User: How can a small protein grip a site that mixes the exposed backbone of a strand with greasy and charged side chains? The target is a PaaI family thioesterase from Campylobacterales, and the binder is a 94-residue minibinder.

Target: MERETETVTLAEEDTHHLEETLHTHLQIQRNHSYEILTLENGHARVRMQTKLSEQIDESAYIYEASLFSCANFCAVASVNEKDSHLISARIDFLDPVRVEDESVLFEATATTTSSGKKHIDVVGTVRGIVVFESSFVTIKLDNRSLLKED

Starting binder: RNPDYRKTLDIDFAPLFNGDTDEDSEPVELDGVKKYIPVSLTQIADGKTTEVTDTDPSLERVEPGLYRVSFIFKDADGEVVQTFEFLKELPYSN

A model of the two together, with the target as the first chain:
């Protein structure tokens, strides 16, 4: 008797309730309808559907800013804190994405640096092939500490 | 795969908290690292689009909310090859 014994033991939960655990970037989520597949402390997986409306006419590639937008959301979701602010990003667009790719899976992993900042690595894949990599830095702000001039 | 496609961008977002932008998206050196500073920040609220002016240096902070952030990617000849825009939520406020 062939059986599948534990392939789903730690499978993603019903993603509907994951949206309720998101504490930040709710307007971004509503405007883009990103599919949250995993949302844990320090880790998030988000799926972006490719859309014809985001195709660049000249190249037929999906607009790179759409990829960055989802990666950015995935990164901030992995931290999931209202007082955390993205201050820098490095982005590598490694391979073009097209509408026929159907979706891109973004996975974010956050770690705390020795300075107390958070570093988030995001990888975007199409059916397991890496098309996008980025790293983000966030800091936690008290009221006005980053926004004050000297 | 298209090996000629690869692009790398390095972006500093900290100036946006003061409403600062860079007028032409050429990378600047910050602490010895080349970084891009976005060229514009436009607030989107209640179905309205309001440009957060980079001409008001008296602002102490950018209000929390939804923003369209843009920058321009140019080739070696200075020609615009891409405008790079995305939505960014600035969630921190007191």
């Amino acid at each position: 008797m062939e059986r599948e014994t534990e392939t789903v033991t730690l499978a993603e939960e019903d993603t509907h309730h994951l949206e309720e655990t998101l504490h930040t970037h709710l307007q971004i989520q509503r405007n883009h309808s990103y599919e949250i597949l995993t949302l844990e402390n320090g880790h998030a997986r988000v799926r972006m559907q490719t859309k014809l409306s985001e195709q660049i006419d000249e190249s037929a590639y999906i607009y790179e800013a759409s990829l960055f937008s989802c990666a950015n959301f995935c990164a901030v979701a992995s931290v999931n804190e209202k007082d955390s602010h993205l201050i820098s990003a490095r982005i590598d667009f490694l391979d073009p994405v097209r509408v026929e790719d159907e979706s891109v899976l973004f996975e974010a992993t956050a770690t705390t640096t020795s300075s107390g900042k958070k570093h988030i690595d995001v990888v975007g894949t199409v059916r397991g092939i890496v098309v996008f990599e980025s790293s983000f830095v966030t800091i936690k702000l008290d009221n006005r500490s980053l926004l004050k001039e000297d | 795969r298209n090996p000629d496609y690869r692009k790398t961008l390095d972006i500093d977002f900290a100036p946006l908290f003061n409403g600062d932008t860079d007028e032409d998206s050429e990378p600047v050196e910050l602490d010895g690292v080349k970084k891009y500073i976005p060229v514009s920040l436009t607030q989107i609220a209640d179905g309205k689009t309001t440009e957060v002016t980079d001409t008001d240096p008296s602002l102490e902070r950018v209000e929390p909310g939804l923003y369209r952030v843009s920058f321009i990617f140019k080739d070696a000849d200075g020609e615009v090859v891409q405008t790079f825009e995305f939505l960014k939520e600035l969630p921190y406020s007191n």

Expert: It has to pair with that backbone and cover the greasy groups without stranding charges. Here the binder's first strand runs along target residues A89 to F93, while its first helix and last strand meet the surface nearby. Every structure and binding effect I describe is computed, not measured.

User: Each step mutates the incumbent, the best design so far. Would Y5W with E85F improve on the start?

Expert: No, it is a predicted setback. Binder Y5 lies against target Y61, F93, D95 and P96 and hydrogen-bonds to E64, while binder E85 bonds to target Y63 through its backbone. The variant has no reliable pose, so I cannot tell which larger ring is at fault.

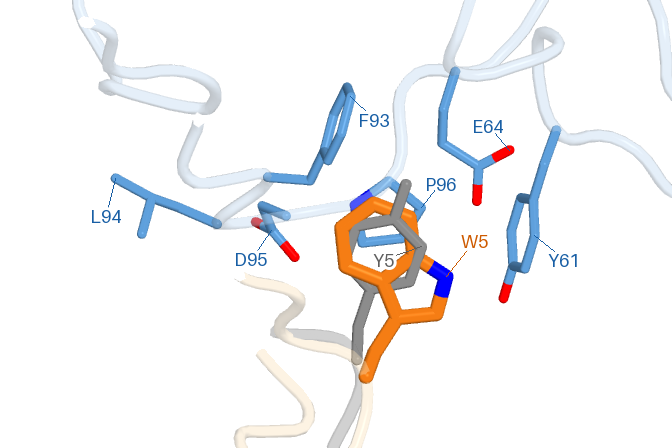
Y5W beside target Y61, E64, F93 and P96, with the old side chain gray, the new one orange and target residues blue. In every panel, a dashed line is a polar contact in that particular model; only those that persist from model to model count as bonds in the text.

User: Is K7M with D10N predicted to hold the target more tightly?

Expert: Seemingly not; its predicted grip loosens sharply. In the first strand, K7 forms a salt bridge with target E64, and D10 rests on target R90. Both charges disappear, but without a trustworthy pose that is no proof either is needed.

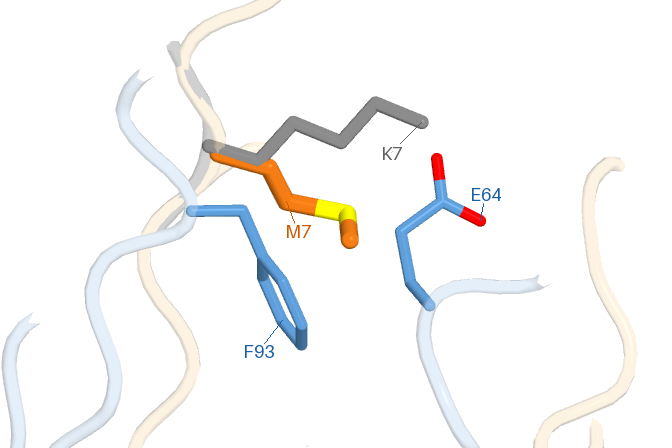
K7M with target E64 and F93.

User: What is the expected effect of L9K, F13R and E60G?

Expert: They are expected to diminish binding greatly, and the pose becomes uncertain. Binder L9 covers target F93, binder F13 nestles against target F68, L86 and I87, and binder E60 pairs with target R144. Putting charges into greasy contacts is plausibly costly, though the lost salt bridge may also matter.

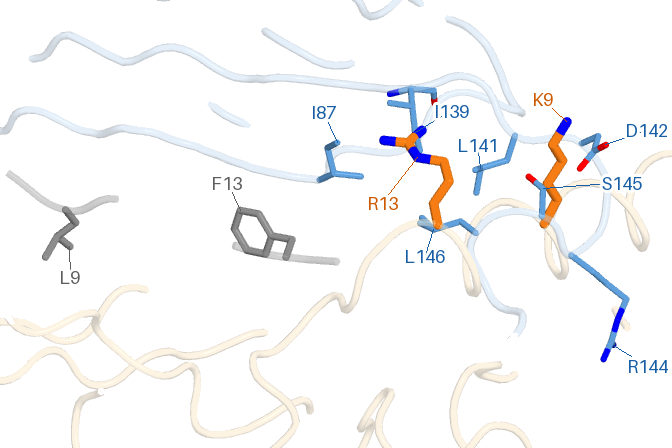
F13R and L9K laid onto the earlier design's pose, with target residues including I87, L141 and R144.

User: Is weaker binding predicted with N2R, P57V and E85R?

Expert: No, much better binding is predicted, and this becomes the incumbent. Binder R2 and R85 keep their backbone hydrogen bonds to target D95 and Y63, and position 57 makes no lasting contact either way. Binder K7, L9 and I11 gain packing on target E64, I91 and F68, respectively, while F13 loses some. Added positive charge may suit acidic D95 and E64, but no single mutation can take the credit.

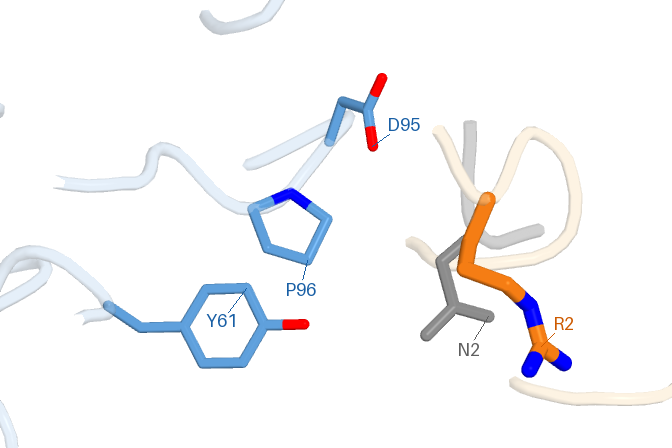
N2R near target Y61, D95 and P96.

User: Would adopting I11Y, A14F and L87W improve the design?

Expert: No, the prediction is a setback. Binder Y11 keeps target F68 and adds S88, A89 and I91, and binder W87 trades target N31 for I28 and H32. However, F14 in the first helix loses alanine's backbone bond to target I87. The extra bulk may disturb the backbone pairing.

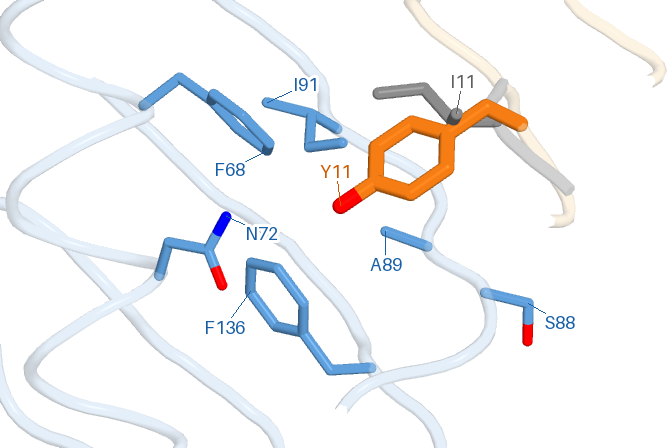
I11Y among target F68, S88, A89 and I91.

User: Do Y5K, F13N and L66Y tighten the modelled hold?

Expert: Seemingly not; the modelled grip is far looser, with no dependable pose. The mutations remove Y5's ring from target F93 to P96, take F13's ring off target L86 and I87, and enlarge L66 against target Q27 and I28. Both polar replacements of F13 accompany large losses, suggesting a need for hydrophobicity, though neither comes alone.

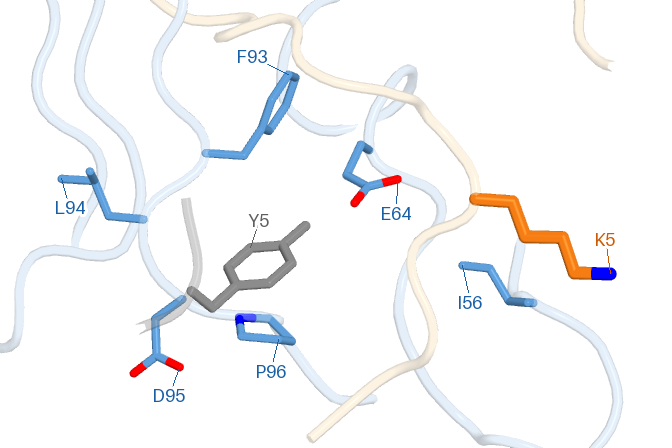
Y5K laid onto the earlier design's pose, near target E64, F93, D95 and P96.

User: What should L9G with R85K do?

Expert: The pair is expected to diminish binding severely, leaving no convincing pose. Binder L9 pairs its backbone with target I91 and packs against I91 and F93. Glycine removes that packing and makes strands floppier, so I suspect it more than the conservative R85K, where the contact with target Y63 uses the backbone.

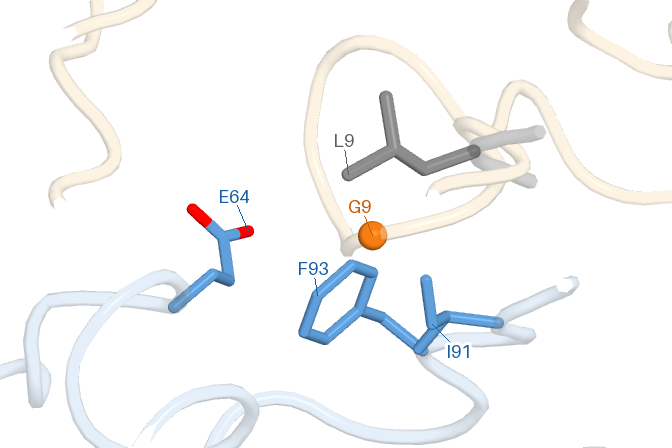
L9G laid onto the earlier design's pose, beside target E64, I91 and F93.

User: Is F17Q with L87F expected to bind less well than the incumbent?

Expert: Yes, far weaker binding is predicted. Binder F17 sits against target H85, I87 and L141; glutamine keeps L141 and reaches I139 but leaves the others. Binder F87 shifts from target N31 to H32. A polar amide is probably a poor cover for the greasy patch under F17.

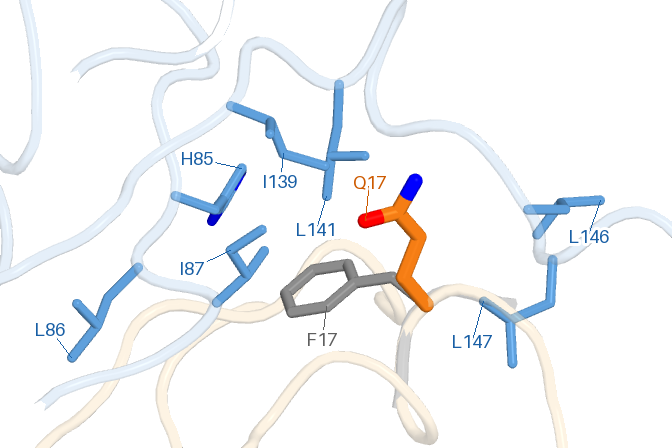
F17Q with target H85, I87, I139 and L141.

User: Would K7R with P64S be an upgrade?

Expert: No, a computed setback. Binder R7 retains the salt bridge to target E64 and the backbone pairing with F93, but no longer packs on E64. Binder S64 keeps the backbone bond to target Q27. Such small contact changes explain little, though losing proline may loosen that loop.

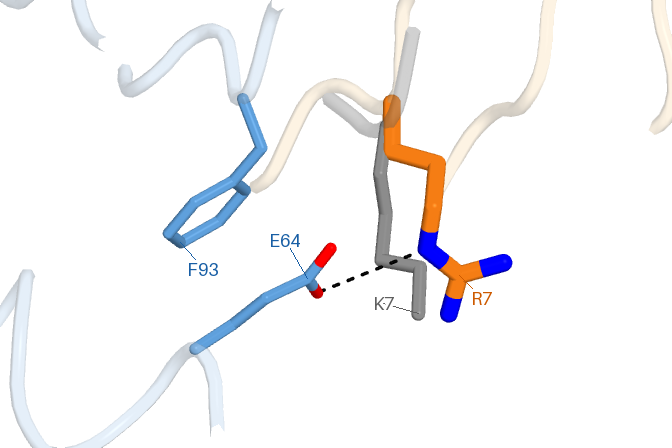
K7R beside target E64 and F93.

User: Is the computed grip tighter with F17A, L66F and E89I?

Expert: Seemingly not; it is predicted to slacken greatly. Binder A17 loses steady contact with the target, while F66 still meets target Q27 and I28. Binder E89 hydrogen-bonds to the backbone of target L26 and Q27, which isoleucine's side chain cannot do. Either the lost ring or the lost polar anchor could account for this.

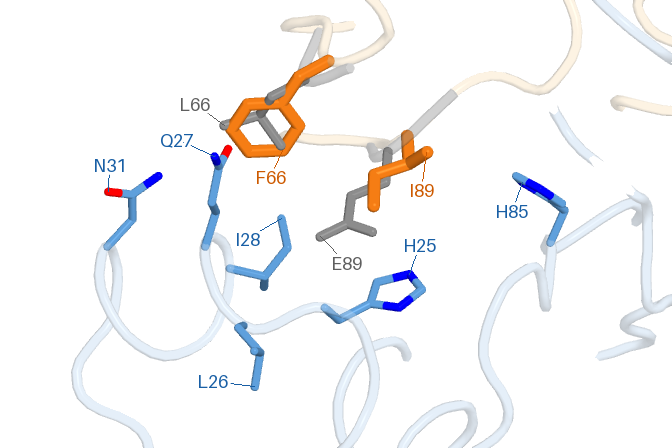
E89I and L66F around target H25, L26, Q27 and I28.

User: What effect is expected from R1K and G19Y?

Expert: Essentially no change in binding is expected, so the incumbent stays. Binder K1 gives up arginine's salt bridges to target D95 and D101, while Y19, in a loop, gains packing on target K117 and I139. These peripheral changes may cancel, or both may matter little.

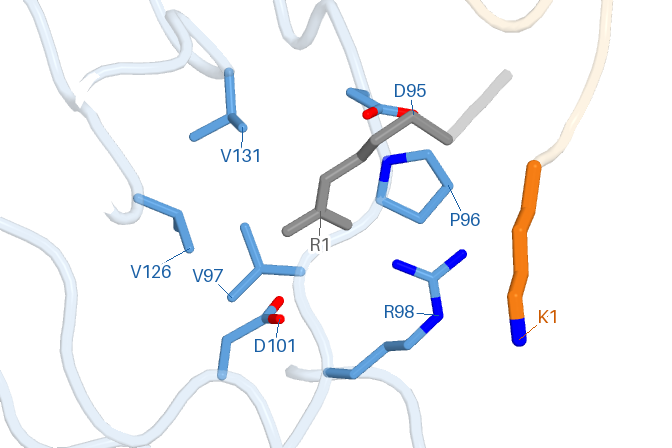
R1K near target D95, P96 and D101.

User: Would Y5D with L87F be predicted to bind less well?

Expert: No, comparable binding is predicted, and the incumbent stands. Binder D5 only grazes target L94, abandoning tyrosine's packing and its bond to E64. Binder F87 touches both target N31 and H32. Y5 thus looks dispensable here, and tolerance of L87F points to F17Q as the likelier problem in their earlier pairing.

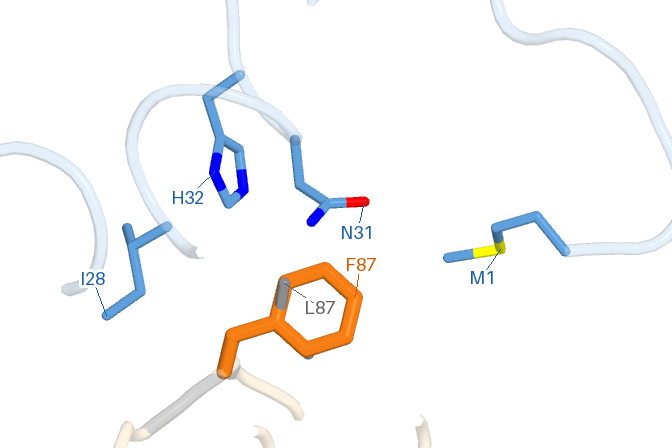
L87F with target I28, N31 and H32.

User: Would switching to K7M with F84M improve matters?

Expert: Yes, a predicted improvement, giving a new incumbent. Binder M7 loses the salt bridge but still packs on target E64 and F93 and pairs with F93's backbone. Binder M84 keeps target E64 and A65 while releasing F68 and F93. Flexible methionines may fit this partly greasy surface better. K7M also appears in an earlier large loss, so its effect seems to depend on the surrounding sequence.

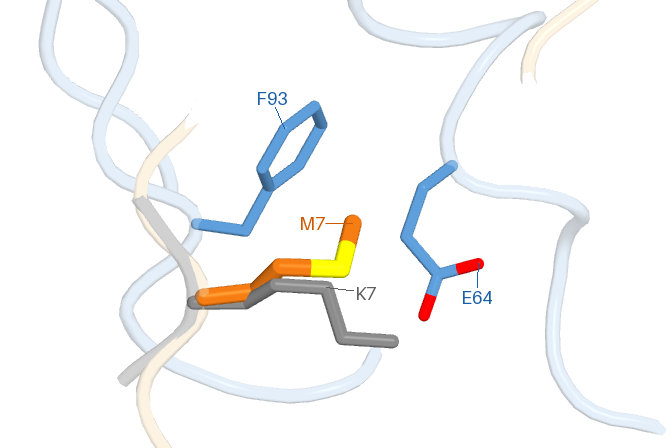
K7M against target E64 and F93.

User: Do L59Y, R85N and E89R give a firmer predicted hold?

Expert: Seemingly not; the computed grip loosens. Binder Y59 loses leucine's contact with target L147, and N85 still bonds to target Y63. Binder R89 leaves the backbone of target L26 to I28 for T24, K82 and H85. A carboxylate can accept hydrogen bonds from backbone amides whereas arginine donates them, which may explain the move.

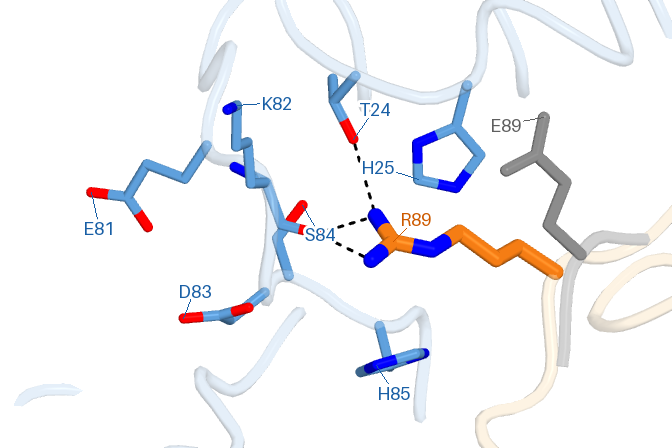
R89 from the E89R mutation near target T24, H25, K82 and H85.

User: What is expected of L16F, R61L and L66I?

Expert: They are expected to diminish binding. Binder L61 forfeits arginine's salt bridge with target E149, F16 loses leucine's faint touch on target L146 and L147, and I66 stays on target Q27 and I28. Binder F17 also loses several contacts, so a shifted helix may share the blame with the missing charge.

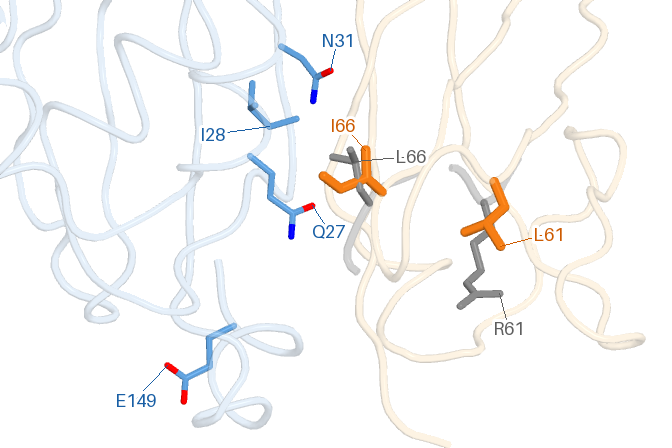
L66I and R61L with target Q27, I28 and E149.

User: Would D10N with P38N be expected to bind less well?

Expert: No, better binding is expected, and it takes over as incumbent. Binder N10 packs on target R90 in place of a salt bridge, and position 38 has no steady contact before or after. Binder A14 trades its backbone bond to target I87 for packing. The contacts do not explain the gain; P38N might help the binder's own strand. Both K7M and D10N, unfavorable together at the outset, are now carried forward.

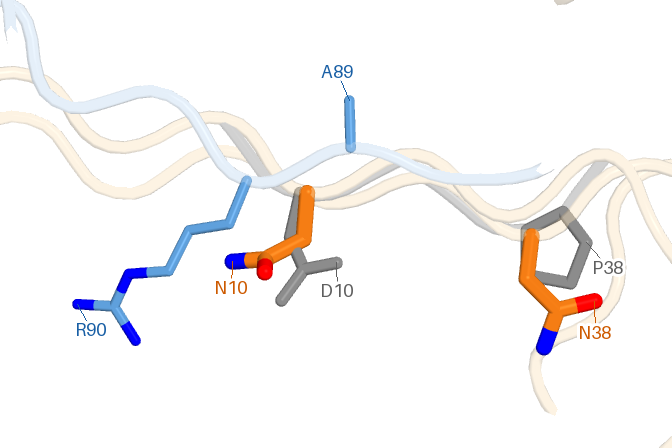
D10N and P38N, with target A89 and R90.

User: Would R6E with V33K improve on that?

Expert: No, a large predicted setback. Binder E6 still touches target L94 but loses arginine's salt bridge to D92, and position 33 stays clear of the target. Although arginine sits near the like charge of target R90, pairing with D92 may outweigh that. V33K could also disturb the binder's fold.

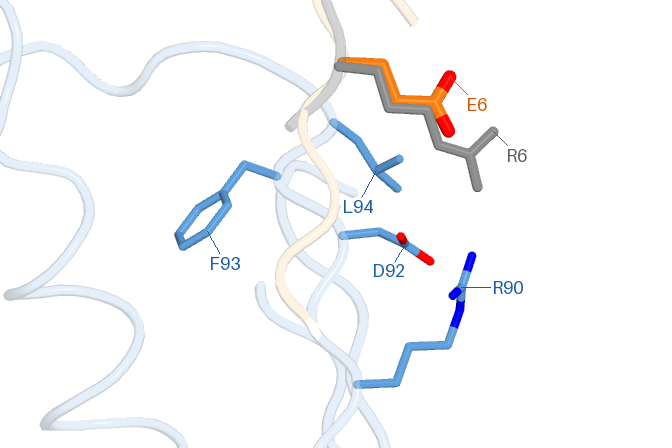
R6E beside target R90, D92 and L94.

User: Is L87I with K88Y predicted to hold on more tightly?

Expert: Seemingly not; the predicted grip weakens greatly. Binder I87 leaves target N31 and H32 for Q29, while Y88 keeps the bond to target L86's backbone and adds packing. Binder E63 and P64 lose their links to target R30 and Q27, respectively. Branching at 87 or bulk at 88 may displace this edge of the interface.

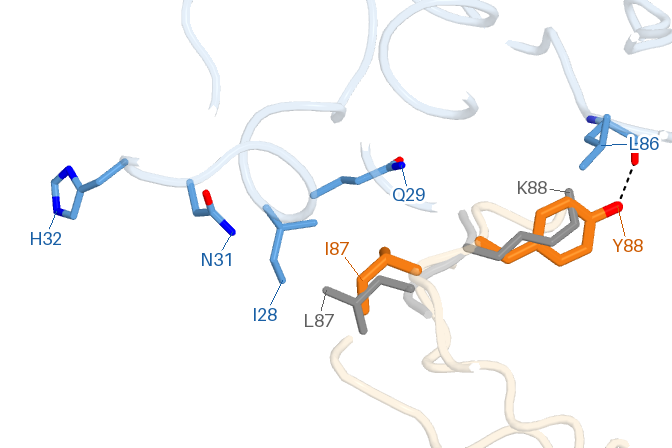
L87I and K88Y among target Q29, N31, H32 and L86.

User: Which design comes out best?

Expert: The one carrying N2R, K7M, D10N, P38N, P57V, F84M and E85R. It is predicted to bind far better than the start, with a confidently modelled interface.

Final binder: RRPDYRMTLNIDFAPLFNGDTDEDSEPVELDGVKKYINVSLTQIADGKTTEVTDTDVSLERVEPGLYRVSFIFKDADGEVVQTMRFLKELPYSN

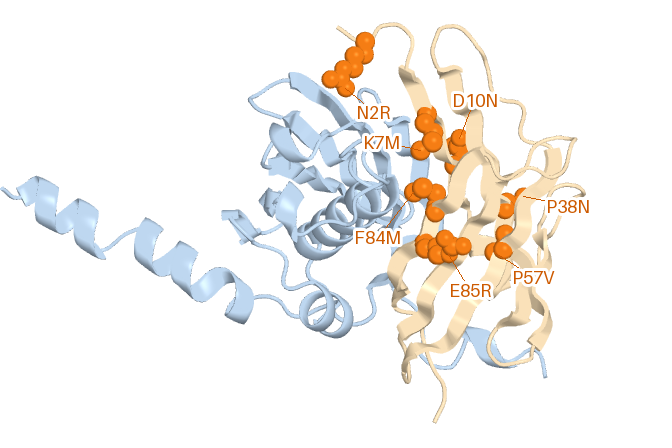
The final complex, with the target pale blue, the binder pale orange and side chains that differ from the start as orange spheres.

User: What does this target want from a binder?

Expert: The predictions favor backbone pairing from binder M7, L9, I11 and F13 to target F93, I91, A89 and I87, reinforced by hydrophobic side chains. They favor a greasy ring at binder 17 over target I87, L141 and L146, and accept methionines at 7 and 84 against target E64 and F93. The polar contacts that look worth keeping are binder R6 with target D92 and binder E89 with the backbone around target Q27. Leucine or phenylalanine at binder 87 suits target N31 and H32.

Binder positions 1 and 5 can be forgiving, and salt bridges from 7 and 10 appear optional. Since the mutations all come in groups, each assignment is an inference. The predictions disfavor polar or tiny residues at binder 9, 13 and 17, an acid at 6, loss of the carboxylate at 89, and added bulk at 11 and 14 together.